# Antibody variants against a bacterial DUF3887 protein

A single tyrosine, set on a helix between a lysine and a glycine, is the most distinctive residue of this site on a bacterial DUF3887 domain-containing protein. The binder is an antibody Fv, made of a heavy variable domain (VH) and a light one (VL). All structures and binding effects here are model predictions, and experiments might show something different.

Target sequence: MLSPGGGRVAAAPPGPAPHAAPASGEPRANIVEKPDDEILALAKPLWRDLVKYSNEGKYGDFAKNFSSSLALAMNQVVAGHQFANSELARSLSDDFDALGTIRRGEHVTVLFRQRSTKKPGEWLGRLVLGYEDGKVRIFGASIF

Starting Fv: VH: QITLKESGPTLVKPTQTLTLTCTFSGFSLTTDGIGVSWIRQPPGKALEWLASIEWNDAKFYNPSLKSRLTVTKDTSKNQVVLTMTNMDPVDTATYYCARSYFQLIDYWGQGTLVTVSS VL: DIQMTQSPSSLSTSVGDRVTITCRASQDIRKILAWYQQKPGKAPKLLIYDADKLESGVASRFSGSGSGTDFTFTISSLQPEDVATYFCQQYFNPPLTFGQGTKLEIK

A model of the two together, with the target as the first chain:
Amino acid sequence: MLSPGGGRVAAAPPGPAPHAAPASGEPRANIVEKPDDEILALAKPLWRDLVKYSNEGKYGDFAKNFSSSLALAMNQVVAGHQFANSELARSLSDDFDALGTIRRGEHVTVLFRQRSTKKPGEWLGRLVLGYEDGKVRIFGASIF
Amino acid sequence: QITLKESGPTLVKPTQTLTLTCTFSGFSLTTDGIGVSWIRQPPGKALEWLASIEWNDAKFYNPSLKSRLTVTKDTSKNQVVLTMTNMDPVDTATYYCARSYFQLIDYWGQGTLVTVSS
Amino acid sequence: DIQMTQSPSSLSTSVGDRVTITCRASQDIRKILAWYQQKPGKAPKLLIYDADKLESGVASRFSGSGSGTDFTFTISSLQPEDVATYFCQQYFNPPLTFGQGTKLEIK
């Protein structure tokens, strides 16, 4: 975990608990209830944006769809560098494939086959989605 | 103590290429999150970011000047070099190099005035 | 690109007065904003980072606040050595961009 400049806080604290539940009596959307094709339709544009903004070094835009808890837990520049390490820096291909979904609790993990524009081979992309305040948000994003 | 110092020509003719060297001490450009940025300030005017180079060799350029700029580093010499082609009198400015920490610019050199005139 | 607009462009006030300078970003930059002091003939010096965090070694009379698009820099009690130009700067996305500056003078 990193913070700006020498002598500054070295790491952000873990994110706070999720904000309070919606008003009593309203149904709560749960992304795991959606069929795979709808989940993938939500996930692909989000992954495309992560790839684009990581390549452009636009870490503010990279983090724009982060959940509140992820945004509090992780500086967006750190998140961007952890997403595309030095091996993949500025070289993520926009030619990726969705491999499938894994549902757990209130989150779905979408798996991607990710490629590089500079190196042969394939990497595993992981995108964790859930609802926050009625909107689909990113709870995690990484490439292995 | 962190320091940065700009060196290079102070007078350049129009169309020539400017090469500036930033020599720094008190930190290493191999440390995660560390970078060096180049910023200029025309007399009496606002600061303008030119380019950055980061520890992982990522390079960023001001889009309005990208075709004219190249930034490179030599970590063994603690140096970063900026090259700016096709200089024009409007490029007259004080040029600074500065340390960045995850894009936050936190330490600045003293700057060097570069005058572009015939 | 993210434009940073500062207000006012200049300010003249008395020692001991409270000084307030504002900065507006053309898009939401959360708290990814810094404030710099630049004295005549000198390089800028970082005062505030992450909108409201005081850099080490900076006097406590300086403070910052804000999030999103609207940010405020405050000097609680102006001192003679505070005569300078003050800039905000976003480091949310490249290109890194600066406000045009606020020149602070003493009456």

Residues are numbered sequentially along each chain, not by an antibody scheme. Each design is built on and compared with the template, the best design so far. The first template is the starting Fv, which has no reliably predicted position on the target.

Design 1. Does VH W55Y do anything to binding at all? Prediction: not really, it is about neutral. This substitution in CDR-H2 trades a large aromatic side chain for a smaller one with a hydroxyl. Neither version docks convincingly, so there are no contacts to compare, and the template keeps VH Trp55.

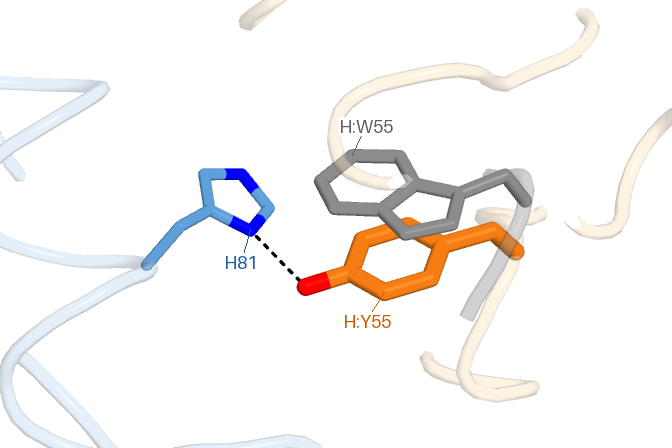
VH W55Y with target His81, showing the old side chain in gray, the new one in orange and the target in blue. Each close-up shows one of several predicted models, with close polar atoms joined by dashes; some don't hold up in repeat predictions, and the text doesn't count them.

Design 2. Is binding worse or better with VH D32S and VH F102Y? Prediction: better. The Fv now takes a defined pose, with VH Tyr102 of CDR-H3 resting against target Val77, Val78 and His81, a helical patch whose valines suit a ring's nonpolar face. VH Ser32, in CDR-H1, makes no consistent contact. That hints at a larger role for the tyrosine, but the pair cannot be separated here. Both substitutions enter the template.

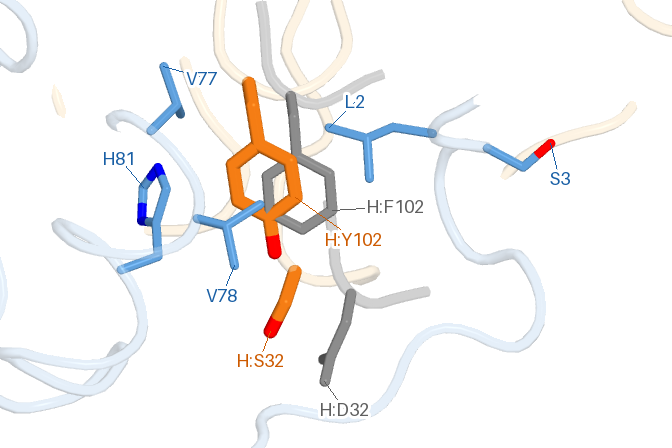
VH F102Y and VH D32S, with target residues including Val77, Val78 and His81.

Design 3. How, do VH Q103S and VL N93V change binding? Prediction: they erode it severely. In the template, VH Gln103 of CDR-H3 lies against target Tyr59. VL Asn93 of CDR-L3 touches target Lys58 and hydrogen-bonds to Asp61 and to the backbone of Gly60 and Asp61. Serine has less reach than glutamine, and valine's side chain cannot hydrogen-bond, so either could explain why the variant has no dependable pose. The template stays.

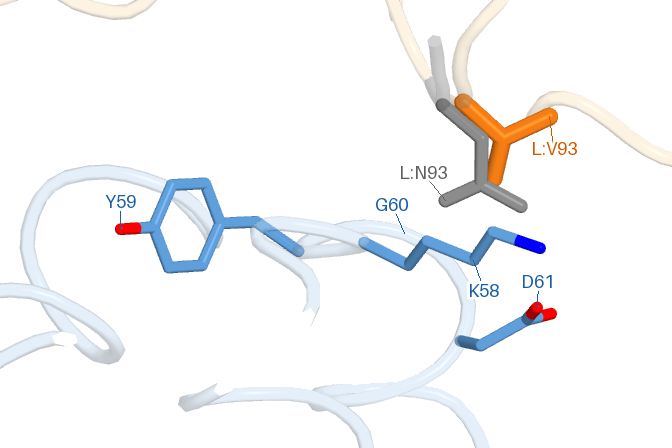
VL N93V overlaid on the template's pose, with target Lys58 through Asp61.

Design 4. Do VH E54G and VL D50Q strengthen the Fv's hold on the target? Prediction: no, binding gets much weaker. VH Glu54 of CDR-H2 only grazes target His81 in the template, and VL Asp50 of CDR-L2 has no regular partner, yet the variant cannot be placed with confidence. These contacts do not explain so large a loss. Neither substitution is kept.

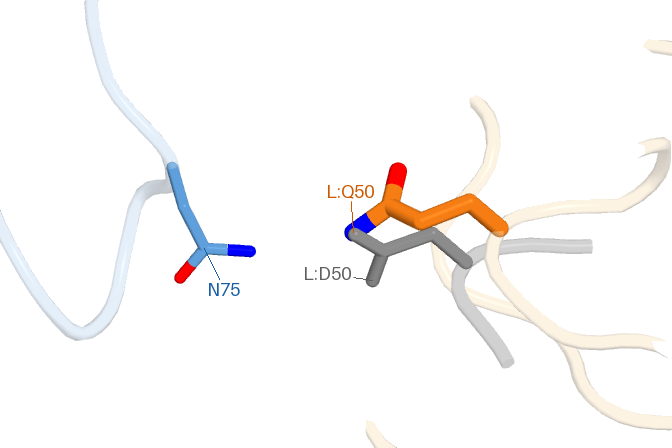
VL D50Q with target Asn75.

Design 5. In which direction do VL I32W and VL N93R push binding? Prediction: sharply downward. VL Ile32 of CDR-L1 sits against target Gln76, while VL Asn93 fits close to the target backbone. Both replacements are much bulkier, and the pose becomes uncertain. Crowding or lost hydrogen bonds may be responsible, even though arginine could in principle pair with target Asp61. The template is unchanged.

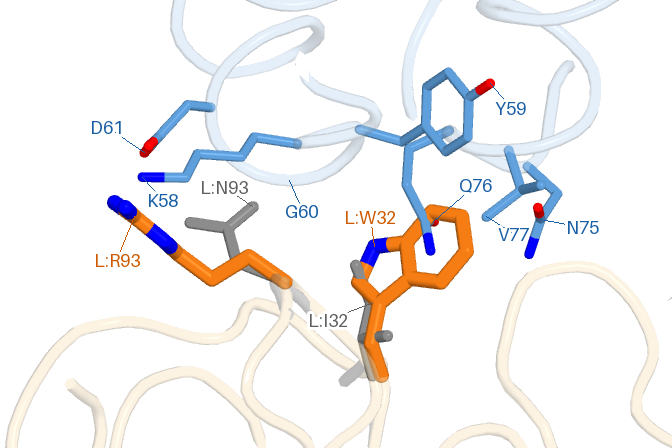
VL N93R and VL I32W overlaid on the template's pose, with target Lys58 through Asp61 and Asn75 through Val77.

Design 6. Do VL I32Q and VL N93Y affect binding at all? Prediction: yes, they weaken it greatly. Glutamine replaces the nonpolar side chain beside target Gln76 with a flexible polar one, and tyrosine puts a large ring where a small amide bonds to target Gly60 and Asp61. No trustworthy pose emerges, and either change could be the cause. Both are dropped.

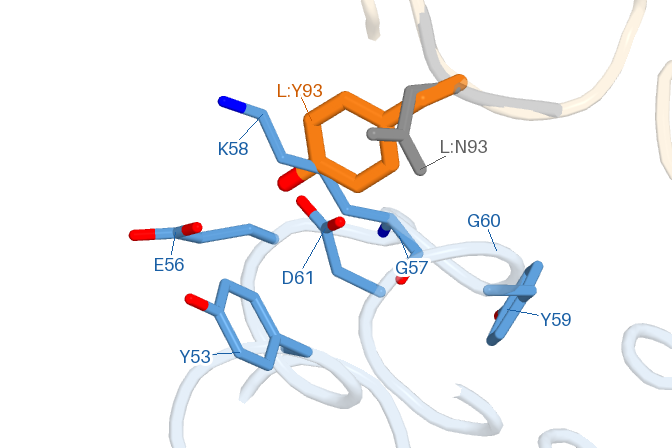
VL N93Y overlaid on the template's pose, with target Tyr53 and Glu56 through Asp61.

Design 7. Is binding worse or better with VL P94Y? Prediction: better. VL Pro94 of CDR-L3 only brushes target Gly57 and Lys58. Tyrosine settles against that glycine and forms a backbone-to-backbone hydrogen bond with it. Proline lacks a backbone NH and restricts loop shape, so the benefit may come partly from its removal. The pose also shifts: VH Gln103 gains contact with target His81, and VH Tyr102 leaves target Val77. This design becomes the template.

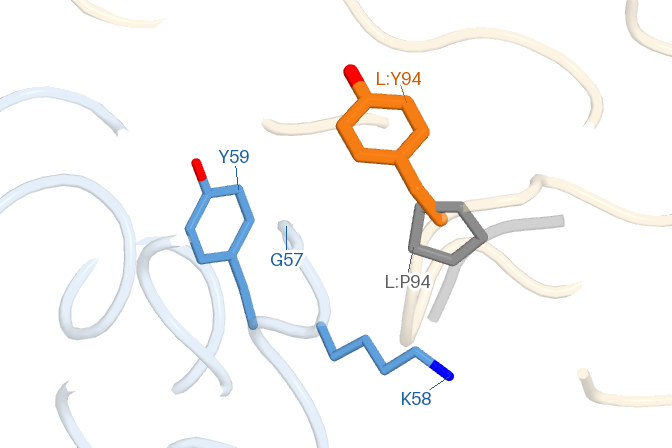
VL P94Y with target Gly57, Lys58 and Tyr59.

Design 8. What, briefly, do VH Y102L and VH Q103T do to binding? Prediction: they boost it. At VH 102, tyrosine lies on target Val78 and His81, whereas leucine meets Asn75 and Val77. At VH 103, glutamine touches target Val77 and His81, whereas threonine meets Tyr59 and Val77. In CDR-H2, VH Asn56 gains a hydrogen bond to target His81, and VH Phe60 trades target Tyr59 for Glu56. The smaller pair plausibly fits around the valine while leaving the histidine to CDR-H2. Both substitutions are carried forward and share the credit.

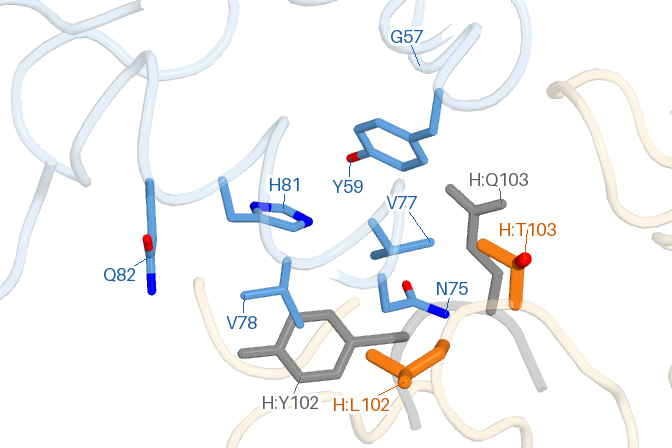
VH Y102L and VH Q103T, with target residues including Tyr59, Asn75, Val77, Val78 and His81.

Design 9. Do VH E54F and VH T103V tighten the Fv's grip? Prediction: no, binding gets far weaker. In the current template, VH Glu54 hydrogen-bonds to target Tyr59 and His81, but phenylalanine merely leans on the histidine. VH Val103 keeps target Val77 and loses Tyr59. Contacts gained elsewhere, including VH Phe60 against target Tyr59 and His81, do not compensate. Both substitutions remove oxygen atoms near the target's tyrosine, suggesting that this spot prefers polar partners. The template stays.

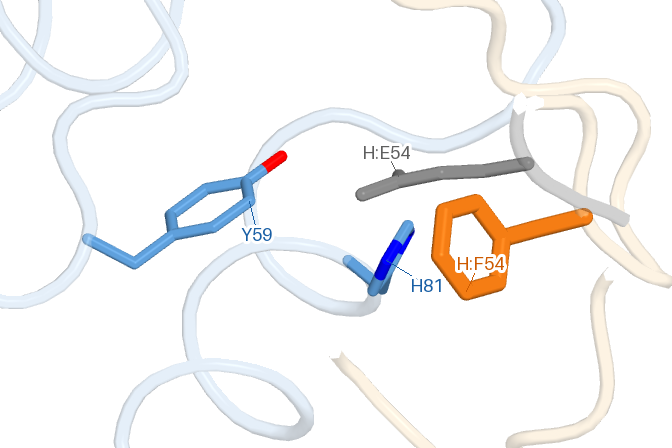
VH E54F with target Tyr59 and His81.

Design 10. Which way do VH E54K and VH F60T move binding? Prediction: steeply downward. Lysine reverses the charge at VH 54 and cannot accept hydrogen bonds from target Tyr59 or His81. Threonine is probably too small to replace the ring of VH Phe60, which spans target Glu56, Gly57 and Arg90. The variant has no reliable pose to help distinguish these explanations, and it is set aside.

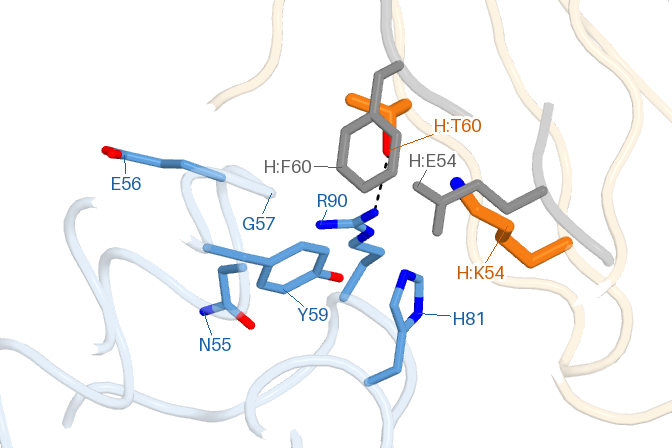
VH F60T and VH E54K, with target residues including Glu56, Gly57, Tyr59, His81 and Arg90.

Design 11. Does VL F92M make any difference to binding? Prediction: yes, it weakens it greatly. VL Phe92 of CDR-L3 covers target Gly60 and Asp61, and its backbone hydrogen-bonds to that of the glycine. Methionine retains only the packing against Gly60. Other contacts go too, including the hydrogen bond from VL Gln27 to target Asp61, and a new salt bridge between VL Asp1 and target Lys58 does not offset them. The rigid ring may hold the loop where its backbone can bond. VL Phe92 is retained.

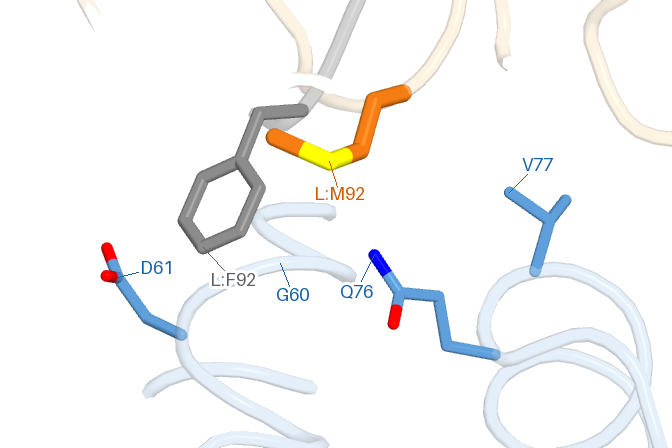
VL F92M with target Gly60, Asp61, Gln76 and Val77.

Design 12. Is binding worse or better with VL F92M and VL N93T together? Prediction: much worse. These substitutions alter neighbors that both hydrogen-bond to the target backbone at Gly60, and the Fv no longer docks convincingly. Methionine alone already brings a large predicted loss, so threonine's own effect is unclear, beyond offering no rescue. Neither is kept.

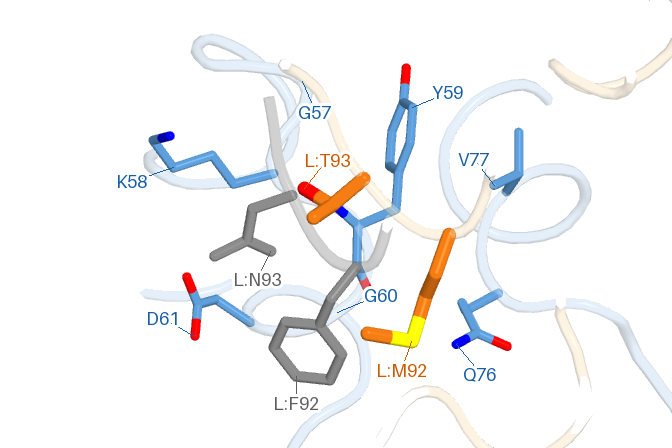
VL N93T and VL F92M, with target Gly57 through Asp61, Gln76 and Val77.

Design 13. How, in short, does VL N93D change binding? Prediction: it leaves binding about as it is. Aspartate has nearly the shape of asparagine and keeps the hydrogen bonds to the target backbone at Gly60 and Asp61, adding one at Tyr59. VL Asp1 also gains a salt bridge to target Lys58. However, the bond to the side chain of target Asp61 gives way to a close approach of like charges. Gains and repulsion may cancel, and the template keeps VL Asn93.

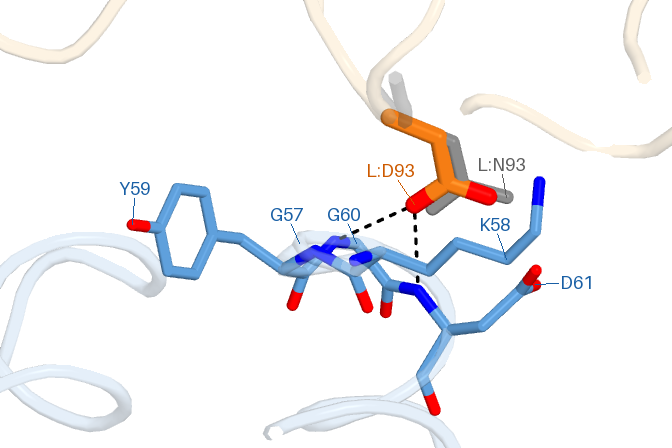
VL N93D with target Gly57 through Asp61.

Design 14. Do VH L102F and VL Y94W strengthen the hold on the target? Prediction: no, it gets far weaker. VH Phe102 leaves target Asn75 and Val77 for Val78 and His81, much like the earlier tyrosine. VL Trp94 keeps the backbone bond to target Gly57 but loses the contact that VL Tyr94 now makes with target Tyr59. VH Asn56 also loses target His81, and VH Thr103 loses target Tyr59. Either larger side chain might disturb the fit, and the template stands.

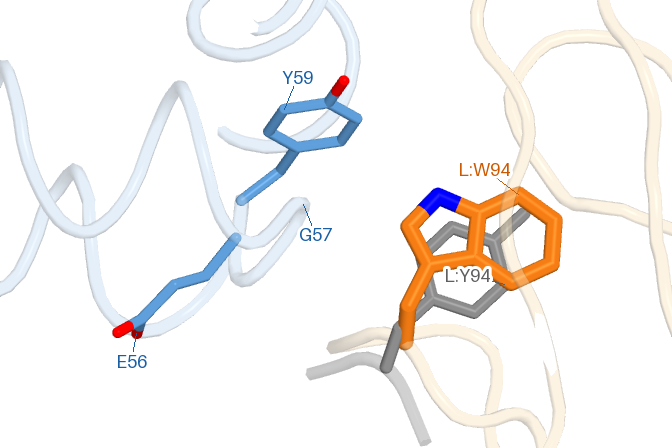
VL Y94W with target Glu56, Gly57 and Tyr59.

The highest-ranked variant is design 8, which differs from the start by VH D32S, F102L and Q103T and by VL P94Y. It is predicted to bind far better than the starting Fv, although confidence in its modelled interface is only moderate.

Its sequence: VH: QITLKESGPTLVKPTQTLTLTCTFSGFSLTTSGIGVSWIRQPPGKALEWLASIEWNDAKFYNPSLKSRLTVTKDTSKNQVVLTMTNMDPVDTATYYCARSYLTLIDYWGQGTLVTVSS VL: DIQMTQSPSSLSTSVGDRVTITCRASQDIRKILAWYQQKPGKAPKLLIYDADKLESGVASRFSGSGSGTDFTFTISSLQPEDVATYFCQQYFNYPLTFGQGTKLEIK

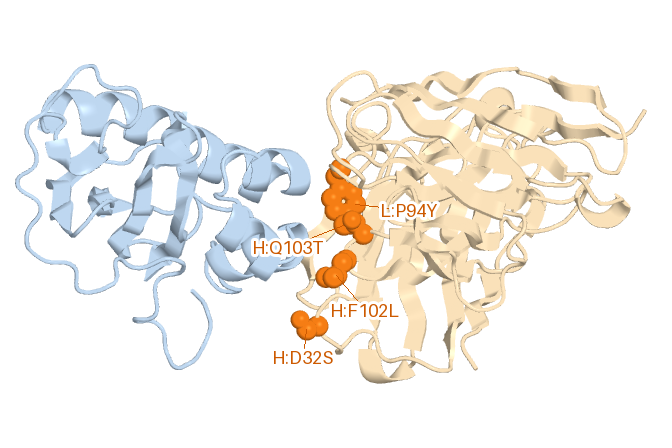
The whole complex, with the target in pale blue, the Fv in pale orange and side chains that differ from the start as orange spheres.

What does this target want from a binder? Along target Gly57 to Asp61, the predictions favor a CDR-L3 that lies close enough to hydrogen-bond to the backbone. That means phenylalanine at VL 92, a short hydrogen-bond acceptor such as asparagine or aspartate at VL 93, and tyrosine rather than proline at VL 94. These preferences have the clearest support, since single substitutions test each position.

Elsewhere the evidence comes from paired substitutions. The predictions favor glutamate at VH 54 to bridge target Tyr59 and His81, an aromatic ring at VH 60 against target Glu56, Gly57 and Arg90, and compact leucine and threonine at VH 102 and 103 around target Val77. They disfavor methionine at VL 92 and, more tentatively, bulky or branched residues at VL 93, loss of the polar groups facing target Tyr59, and enlarging VH 102 and VL 94 together.